# A minibinder interface on a DUF6841 protein

The target is a DUF6841 domain-containing protein from Mesorhizobium, and the sequence used here may represent a single domain of it.

Target sequence: MVARADVRKFFKAYEKVYNDAIADTVDPNDVADMYSAGFVSVTPAAVMVGENGQQLKAIMKKGFEAYRALGSKRMTCKDVSVTPIDQDHCVAEVSWSGDYERKDGSPVTIDFAINYLVEKRDGKLKVFGWISGDEQAEFRKHGLL

Its site combines a helical face running from Q54 to L70, a strand edge around V47, and neighbouring strands that carry I110, F112 and W130. The binder is a 71-residue protein with three helices and a short stretch of sheet.

Starting binder: SEVEKILEKFKNDLADVAREFLKKGEKFEAESKDGIIELTKEPDTEEDIQKMAYDIMQAFIPVEKILKALN

Co-folded model of the target and the binder:
């Protein structure tokens, strides 16, 4: 049974992994352990299927390098809204708040939400999919911005 | 801008990751429906690789929000 409290705890651990990663102190296996063996990633632009292996580790390494270069200082899990599906699956809508430092030293916060597909497998929670949105990327793609 | 250059570098790094796994004969799978590129064995063009890299970047970074806030 996927308990709401366990999902919230899982995303606090997910938050810690991110923050260790931008501080360049993360164990890559701790990043990989947040994900199932296979996963689906969905944006307005694409549906992508991936495997939790060397490809994901390489992508995540480059992603954390990019976040550090952009000035990311802290990611905070503000809220987790859980919608059960069955005994071993749920959707978790997580509200993230990212704190950045601009090149001039001024702070800025970027808020966004992601819907995660979460499974319980062998007593552990894993992300097996996520749906992220960037409505203005769609506008730019269609020439509306 | 510096933010745009950082994001462009990230996209290019992702394209390099894709090329590296394709060289090894490993599949780097992305399925396309209505503008999503399917990468089964070999991408047809450099454009396909670049689009896939951009799509992967959007899956991991909130690109538009970053551009608005940091640019």

Every structure and binding outcome described here is a computational prediction, with no measurement behind it. Each trial alters the running best, which is initially the starting binder, and all substitutions are in the binder.

## The C-terminal helix

Trial 1 makes L67A in helix 3. Think of this substitution as a predicted downgrade to binding. Binder L67 only grazes target R140, and alanine makes no steady contact with the target. Far from the edit, binder F28 also loses its packing against target I59. So little direct contact is at stake that the leucine may matter more for supporting the binder's own structure. L67 stays.

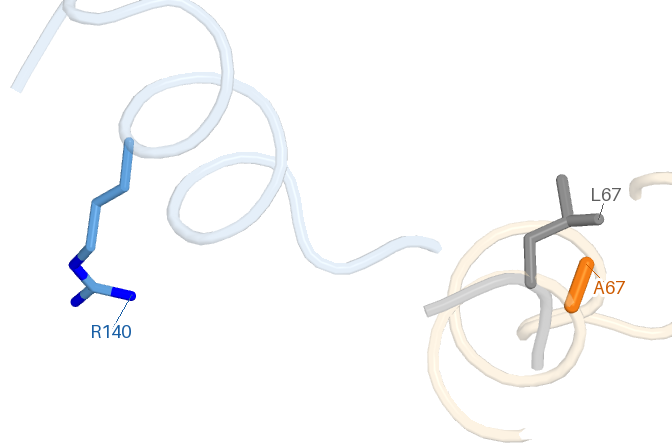
L67A near target R140, with the old side chain in gray, the new one in orange and target residues in blue. Throughout, dashed lines are the polar contacts of just the one model drawn; the discussion ignores those that don't recur across predictions.

Trial 2 makes K65E in the same helix. In this binder, the charge reversal does not appreciably alter predicted binding. Binder K65 lies against target I110 and F112, as lysine's long hydrocarbon stem allows. Glutamate gives up that packing and brings a negative charge close to target D134, while the contacts of binder F28 with target I59 and binder E64 with target Q136 lapse. These changes look unfavorable, so the contacts do not explain the tolerance. The substitution is not kept.

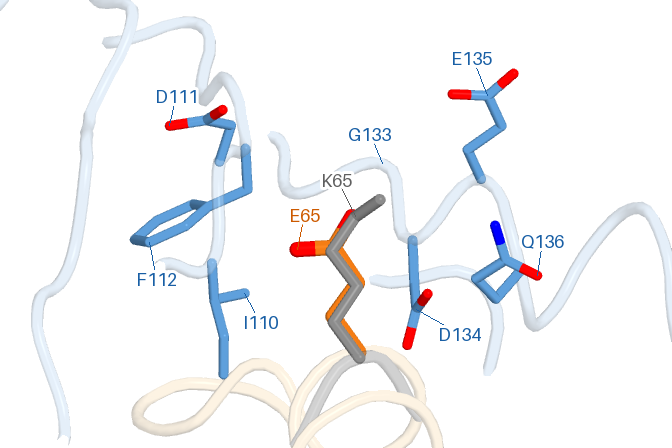
K65E beside target I110, F112 and D134.

Trial 3 tests K65F. It renders the binder neither more nor less potent at binding the modelled target. The ring retains the packing on target I110 and F112 and also reaches E135, E138 and F139, with binder K68 joining it on F139. However, binder P62 leaves target F112 and binder E64 leaves target Q136. With basic, acidic and aromatic residues faring alike, position 65 appears to contribute little that is specific. Lysine remains.

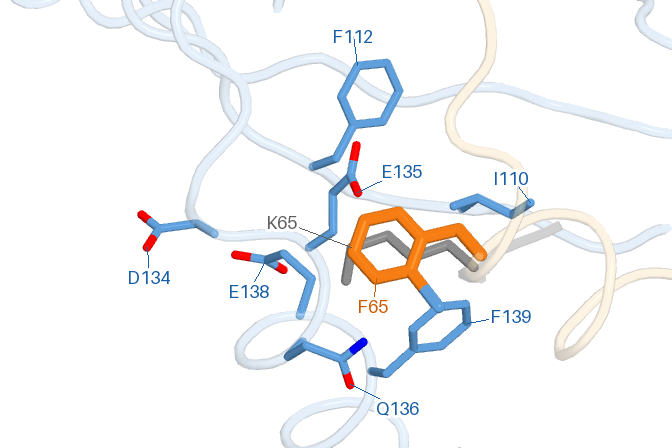
K65F among target I110, F112, E135, E138 and F139.

## The first helix, strand and adjoining loop

Trial 4 makes E2K near the start of helix 1. Carrying it, the binder is expected to attach much less firmly, and its position on the target becomes uncertain. Binder E2 rests against target K103, so lysine would replace an opposite charge with a like one. It would also put a positive charge at a helix's N-terminal end, where acidic residues are generally preferred. Either effect could contribute, though without a reliable pose the explanation is tentative. E2 is retained.

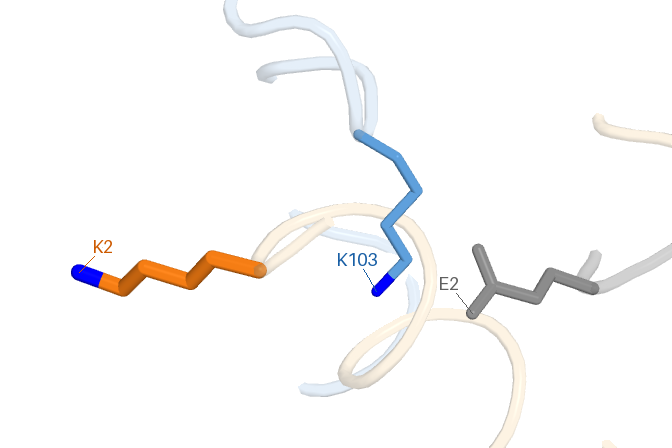
E2K near target K103, with the variant overlaid on the earlier pose.

Trial 5 makes G35F in the loop before the binder's second strand. The likely result is a large loss in predicted affinity, with no dependable bound arrangement. Binder G35 has no steady target contact to lose. Glycine can, however, adopt backbone angles that other residues resist, so phenylalanine may strain the turn or crowd its surroundings. The glycine stays.

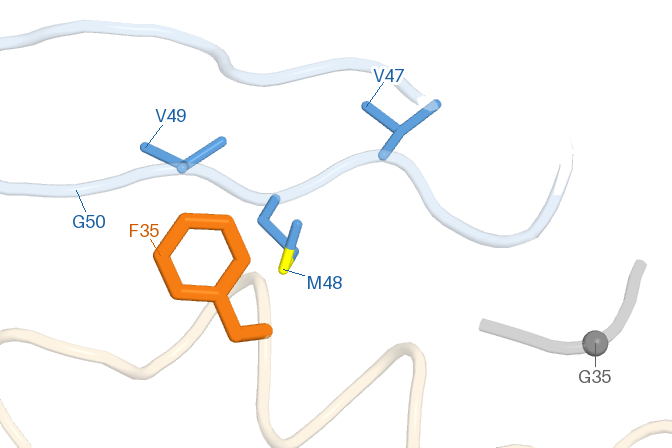
G35F overlaid on the earlier pose, with target V47, M48, V49 and G50.

Trial 6 combines I6F and F10R on one face of helix 1. Think of the pair as a severe downgrade to predicted binding, leaving the docking unresolved. In the running best, binder I6 packs against target A69 and L70, while binder F10 covers target K62, G63 and A66. Small glycine and alanine residues leave a shallow surface suited to a flat ring. Arginine would bring charge onto that surface, and a ring at position 6 might be too bulky. Their effects cannot be separated, and neither is kept.

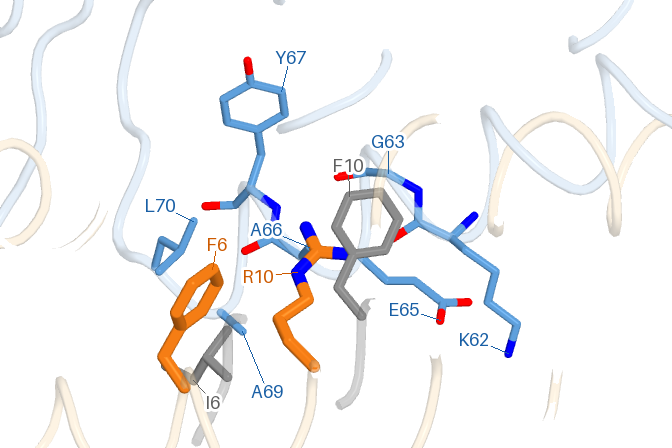
I6F and F10R overlaid on the earlier pose, alongside target K62, G63, A66, A69 and L70.

Trial 7 pairs L14F in helix 1 with E31K in strand 1. In this binder, they sharply reduce predicted binding, and no convincing complex emerges. Binder L14 originally touches target I59. Binder E31 packs on target V49 and forms a backbone hydrogen bond with target V47. Crowding by phenylalanine or the reversed charge beside the strand edge could be responsible, but this trial cannot say which. Both are discarded.

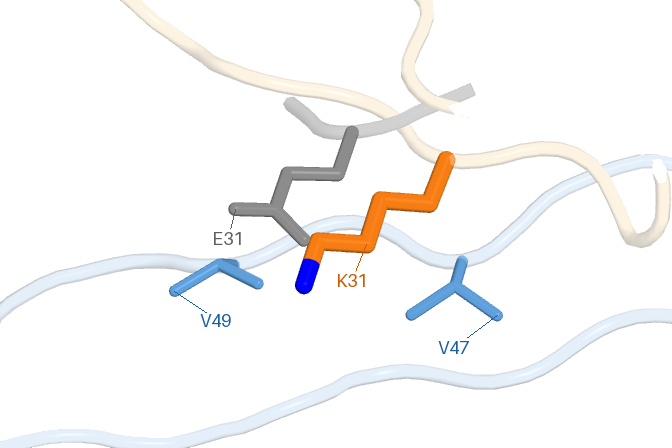
E31K beside target V47 and V49.

Trial 8 makes I6K alone. It renders the binder far less potent in the prediction, with its placement in doubt. Isoleucine offers a compact nonpolar surface to target A69 and L70, whereas lysine brings a charge that prefers water. Both variants at position 6 are consistent with a need for a close aliphatic fit, although only this one isolates the position. I6 remains.

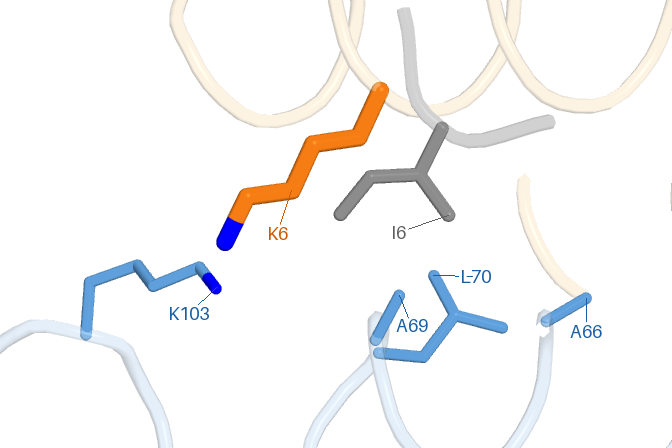
I6K overlaid on the earlier pose, near target A66, A69, L70 and K103.

Trial 9 makes D13N, exchanging an acid for an amide of similar size in helix 1. Carrying it, the binder is predicted to hold the target much less firmly and has no well-defined pose. Binder D13 lies against target K62 but also near the like charge of target E65. Asparagine would remove both the attraction and the repulsion. The attraction may matter more, though these contacts hardly explain so large an effect. Aspartate is retained.

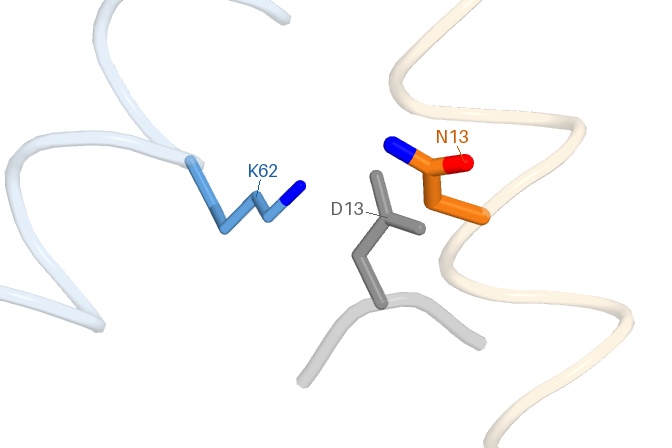
D13N beside target K62, with the variant overlaid on the earlier pose.

## Helix 2 and its surroundings

Trial 10 makes A59E in helix 2. The prediction points to a probable steep loss in affinity, without a trustworthy binding geometry. Binder A59 hydrogen-bonds through its backbone to target W130. Glutamate has the same backbone groups, but its longer, charged side chain may prevent such a close approach. Alanine stays.

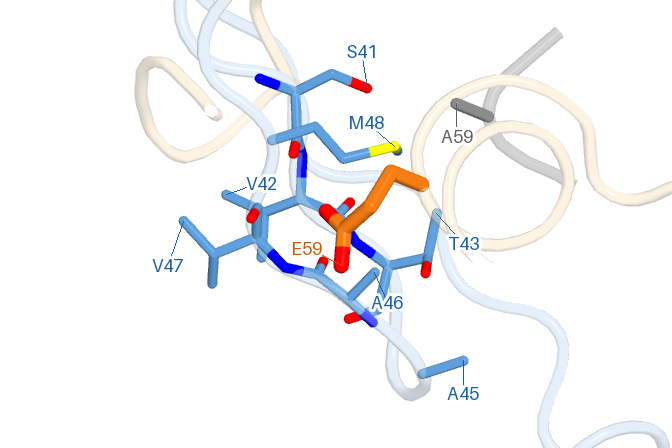
A59E overlaid on the earlier pose, with target residues including S41, T43, A46 and M48.

Trial 11 makes I36M in strand 2. Think of it as a major downgrade to computed binding, with the binder no longer reliably placed. Binder I36 makes no steady target contact, so the interface offers no direct explanation. Isoleucine's branched side chain favors strands, and flexible methionine may support the local fold less well. The substitution is dropped.

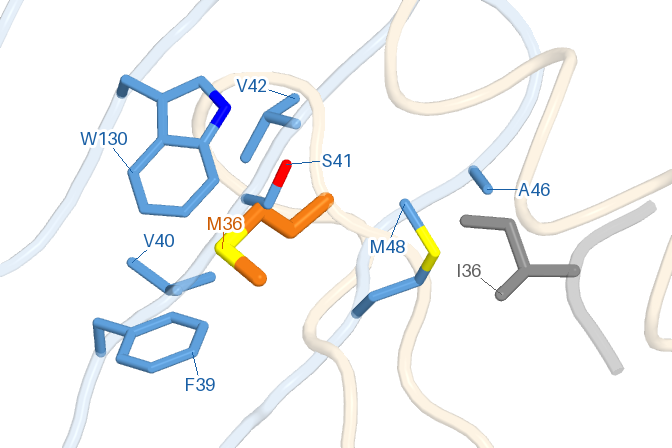
I36M overlaid on the earlier pose, with target residues including S41, M48 and W130.

Trial 12 combines F21L in helix 1 with Y54D in helix 2. In this binder, the combination greatly reduces predicted binding and leaves the complex uncertain. Binder F21 packs against target Q54 and Q55, while binder Y54 only brushes target A137. Leucine offers less surface to the glutamines, and aspartate replaces a large ring with a small charge that is poorly suited to helices. Either could be costly, and both original residues remain.

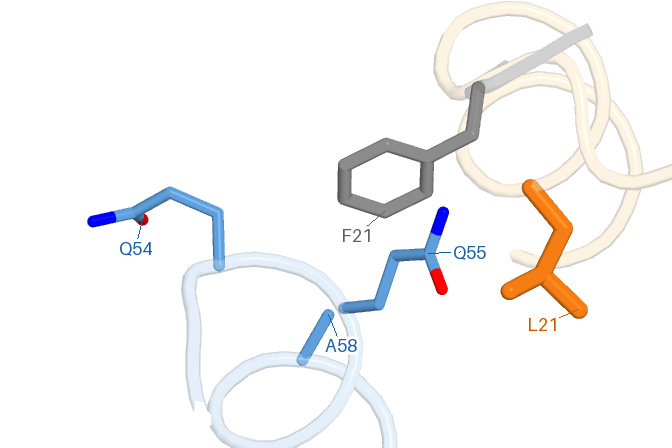
F21L overlaid on the earlier pose, near target Q54, Q55 and A58.

Trial 13 makes F60H at the end of helix 2. It renders the binder much less potent by prediction, and no credible pose is found. Binder F60 nestles among target L56, I59, M60 and W130, and its backbone hydrogen-bonds to target Y67. Histidine keeps a ring but is smaller and more polar, which probably suits this hydrophobic cluster poorly. F60 is retained.

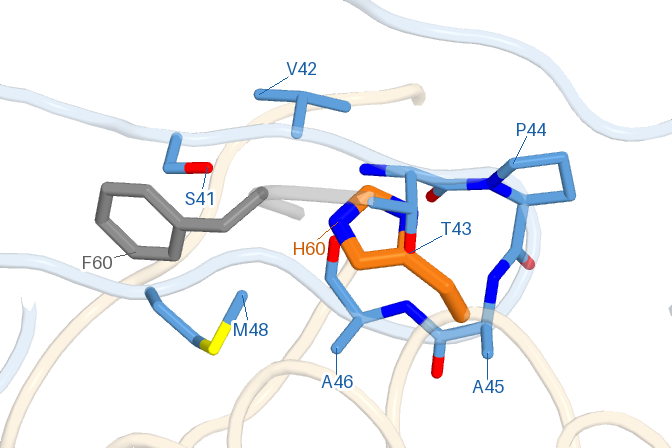
F60H overlaid on the earlier pose, with target S41 through A46 and M48.

## The strand edge and the helical face

Trial 14 makes E31I. Carrying it, the binder is expected to attach more firmly. The backbone hydrogen bond to target V47 persists, while side-chain packing shifts from target V49 to V47. Binder K33 gains a backbone hydrogen bond with target A45, although binder F28 loses contact with target I59. Isoleucine favors an extended backbone and matches valine's nonpolar surface, which plausibly steadies the pairing of the strands. This variant becomes the running best.

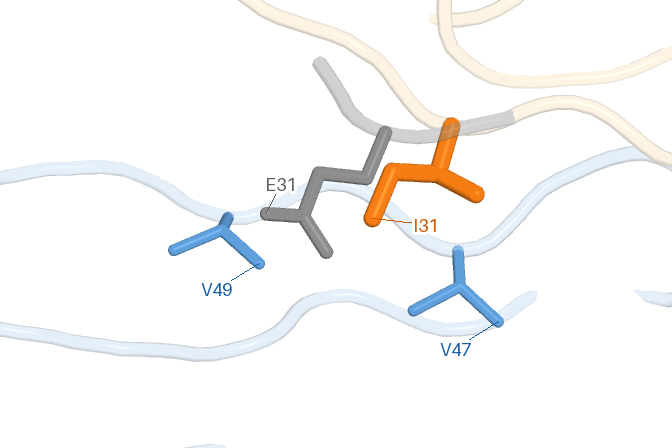
E31I beside target V47 and V49.

Trial 15 combines V17I in helix 1 with I61M in the loop after helix 2. The computed verdict is a probable gain in affinity. Where binder V17 touches only target A58, isoleucine also reaches target I59 and K62. Methionine at 61 keeps the contact with target Y67 and extends to target L70.

The surroundings adjust too. Binder F60 gains target G63 but loses target L56, I59 and the hydrogen bond to Y67. Binder D55 gains target M48, and binder K9 approaches the like charge of target K62. Fuller coverage of the target helix may outweigh the costs, but neither substitution can be credited alone. Both are carried forward.

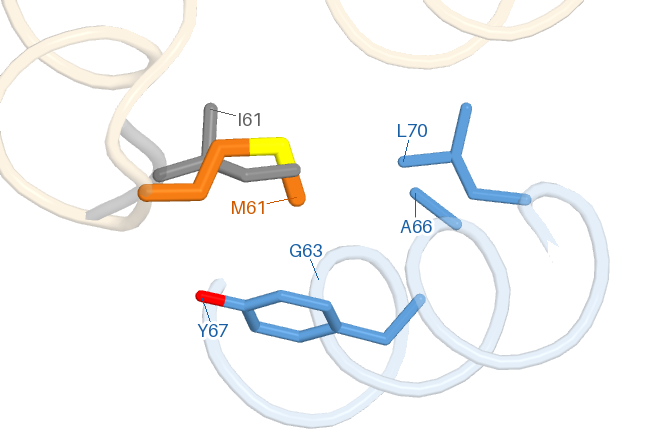
I61M near target G63, A66, Y67 and L70.

Trial 16 makes A18I in helix 1. Think of it as a predicted upgrade to binding. Neither alanine nor isoleucine contacts the target steadily, but binder E29 gains a backbone hydrogen bond with target V49. The larger side chain may fill space within the binder and so help position its strand. A18I joins the running best.

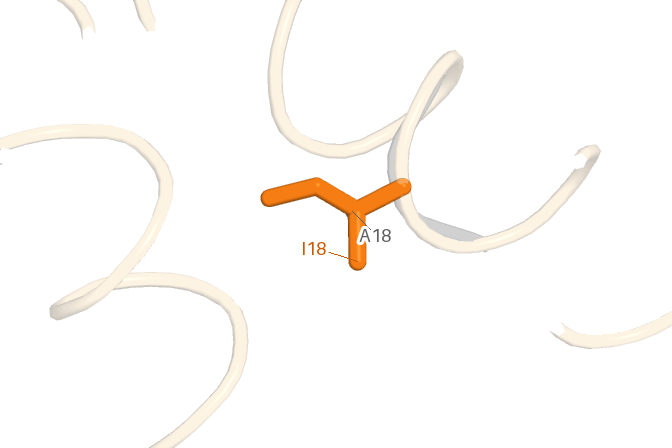
A18I, with no target residue close enough to be drawn.

Trial 17 makes E26L in the loop before strand 1. In this binder, it reduces predicted binding. Binder E26 hydrogen-bonds to target Q55, which leucine's side chain cannot do, and the replacement makes only glancing contact. Binder E2 picks up packing on target K103, and binder K33 packs and forms a backbone hydrogen bond with target A45, but these gains evidently do not compensate. The position seems to favor a polar partner for Q55, and E26 stays.

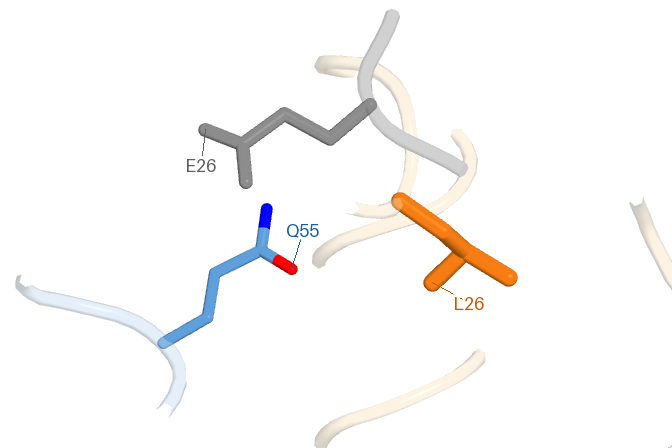
E26L beside target Q55.

Trial 18 makes E29K in strand 1. It renders the binder about equally potent at binding the target in the model. The backbone hydrogen bond from position 29 to target V49 gives way to faint contacts with target V47, M48 and V49. That bond therefore appears dispensable, which cautions against using it to explain the effect of A18I. The running best is unchanged.

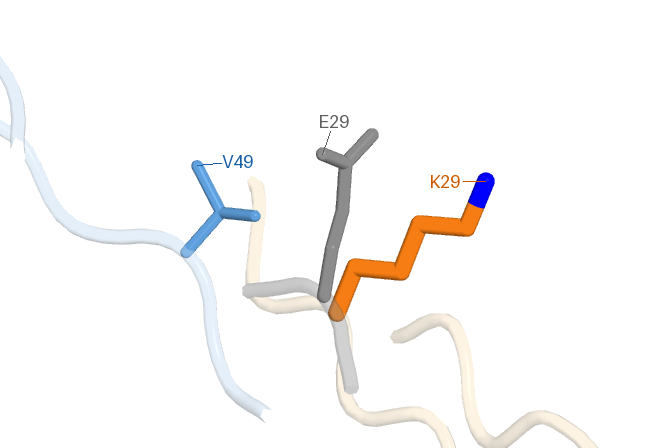
E29K near target V49.

Trial 19 makes D55F in helix 2. Carrying it, the binder is predicted to attach more firmly. Binder D55 presses a charge against nonpolar target A46 and M48. Phenylalanine covers both and adds target A45, probably a better chemical match for this patch. Binder Q58 also begins to pack against and hydrogen-bond with target T43, while the bond between binder E29 and target V49 disappears. D55F is kept.

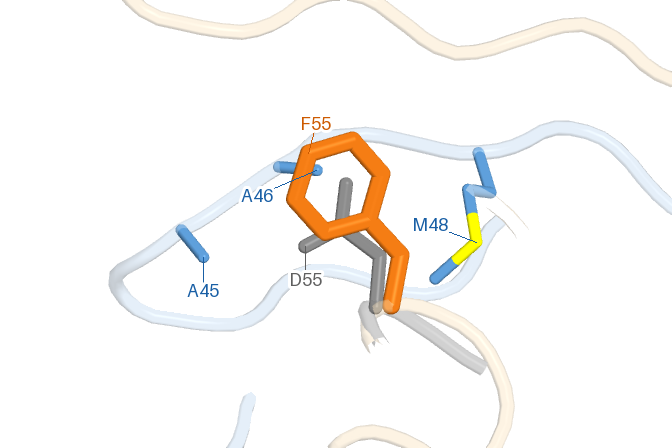
D55F against target A45, A46 and M48.

## The assembled interface

The best design overall carries V17I, A18I, E31I, D55F and I61M. Its predicted binding is far better than that of the starting binder, and its interface is modelled with confidence.

Final binder: SEVEKILEKFKNDLADIIREFLKKGEKFEAISKDGIIELTKEPDTEEDIQKMAYFIMQAFMPVEKILKALN

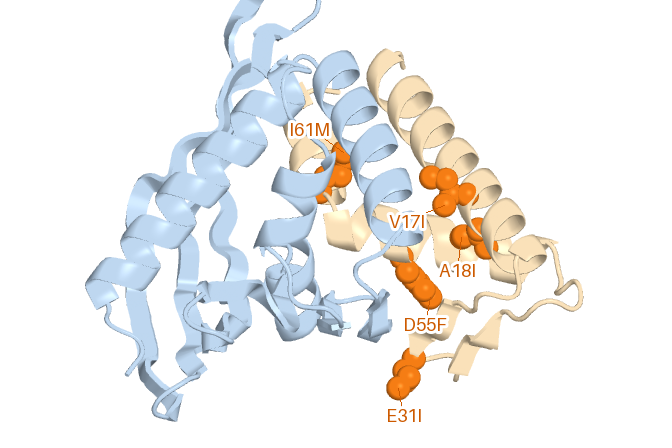
The final complex, with the target in pale blue, the binder in pale orange and the side chains that differ from the start as orange spheres.

The predictions favor a binder that covers both the target's helical face and its strand edge with well-fitted nonpolar side chains. Along the helix, this means an aliphatic residue at binder position 6 and phenylalanine at 60, with L14, F10, F21 and the jointly tested I17 and M61 completing the modelled surface. Along the strand, it means isoleucine at 31, paired by its backbone with target V47, and an aromatic ring at 55 over target A45, A46 and M48. A small residue at 59 appears to suit the approach to target W130.

Around these contacts, the predictions favor acidic residues at binder positions 2, 13 and 26, facing target K103, K62 and Q55 respectively. Positions 29 and 65 tolerate the changes tested. The changes to avoid are charge at 6 or 59, a polar ring at 60, loss of those peripheral acids, and casual replacement of G35, I36 or L67, which, like I18, seem to matter despite little or no contact with the target.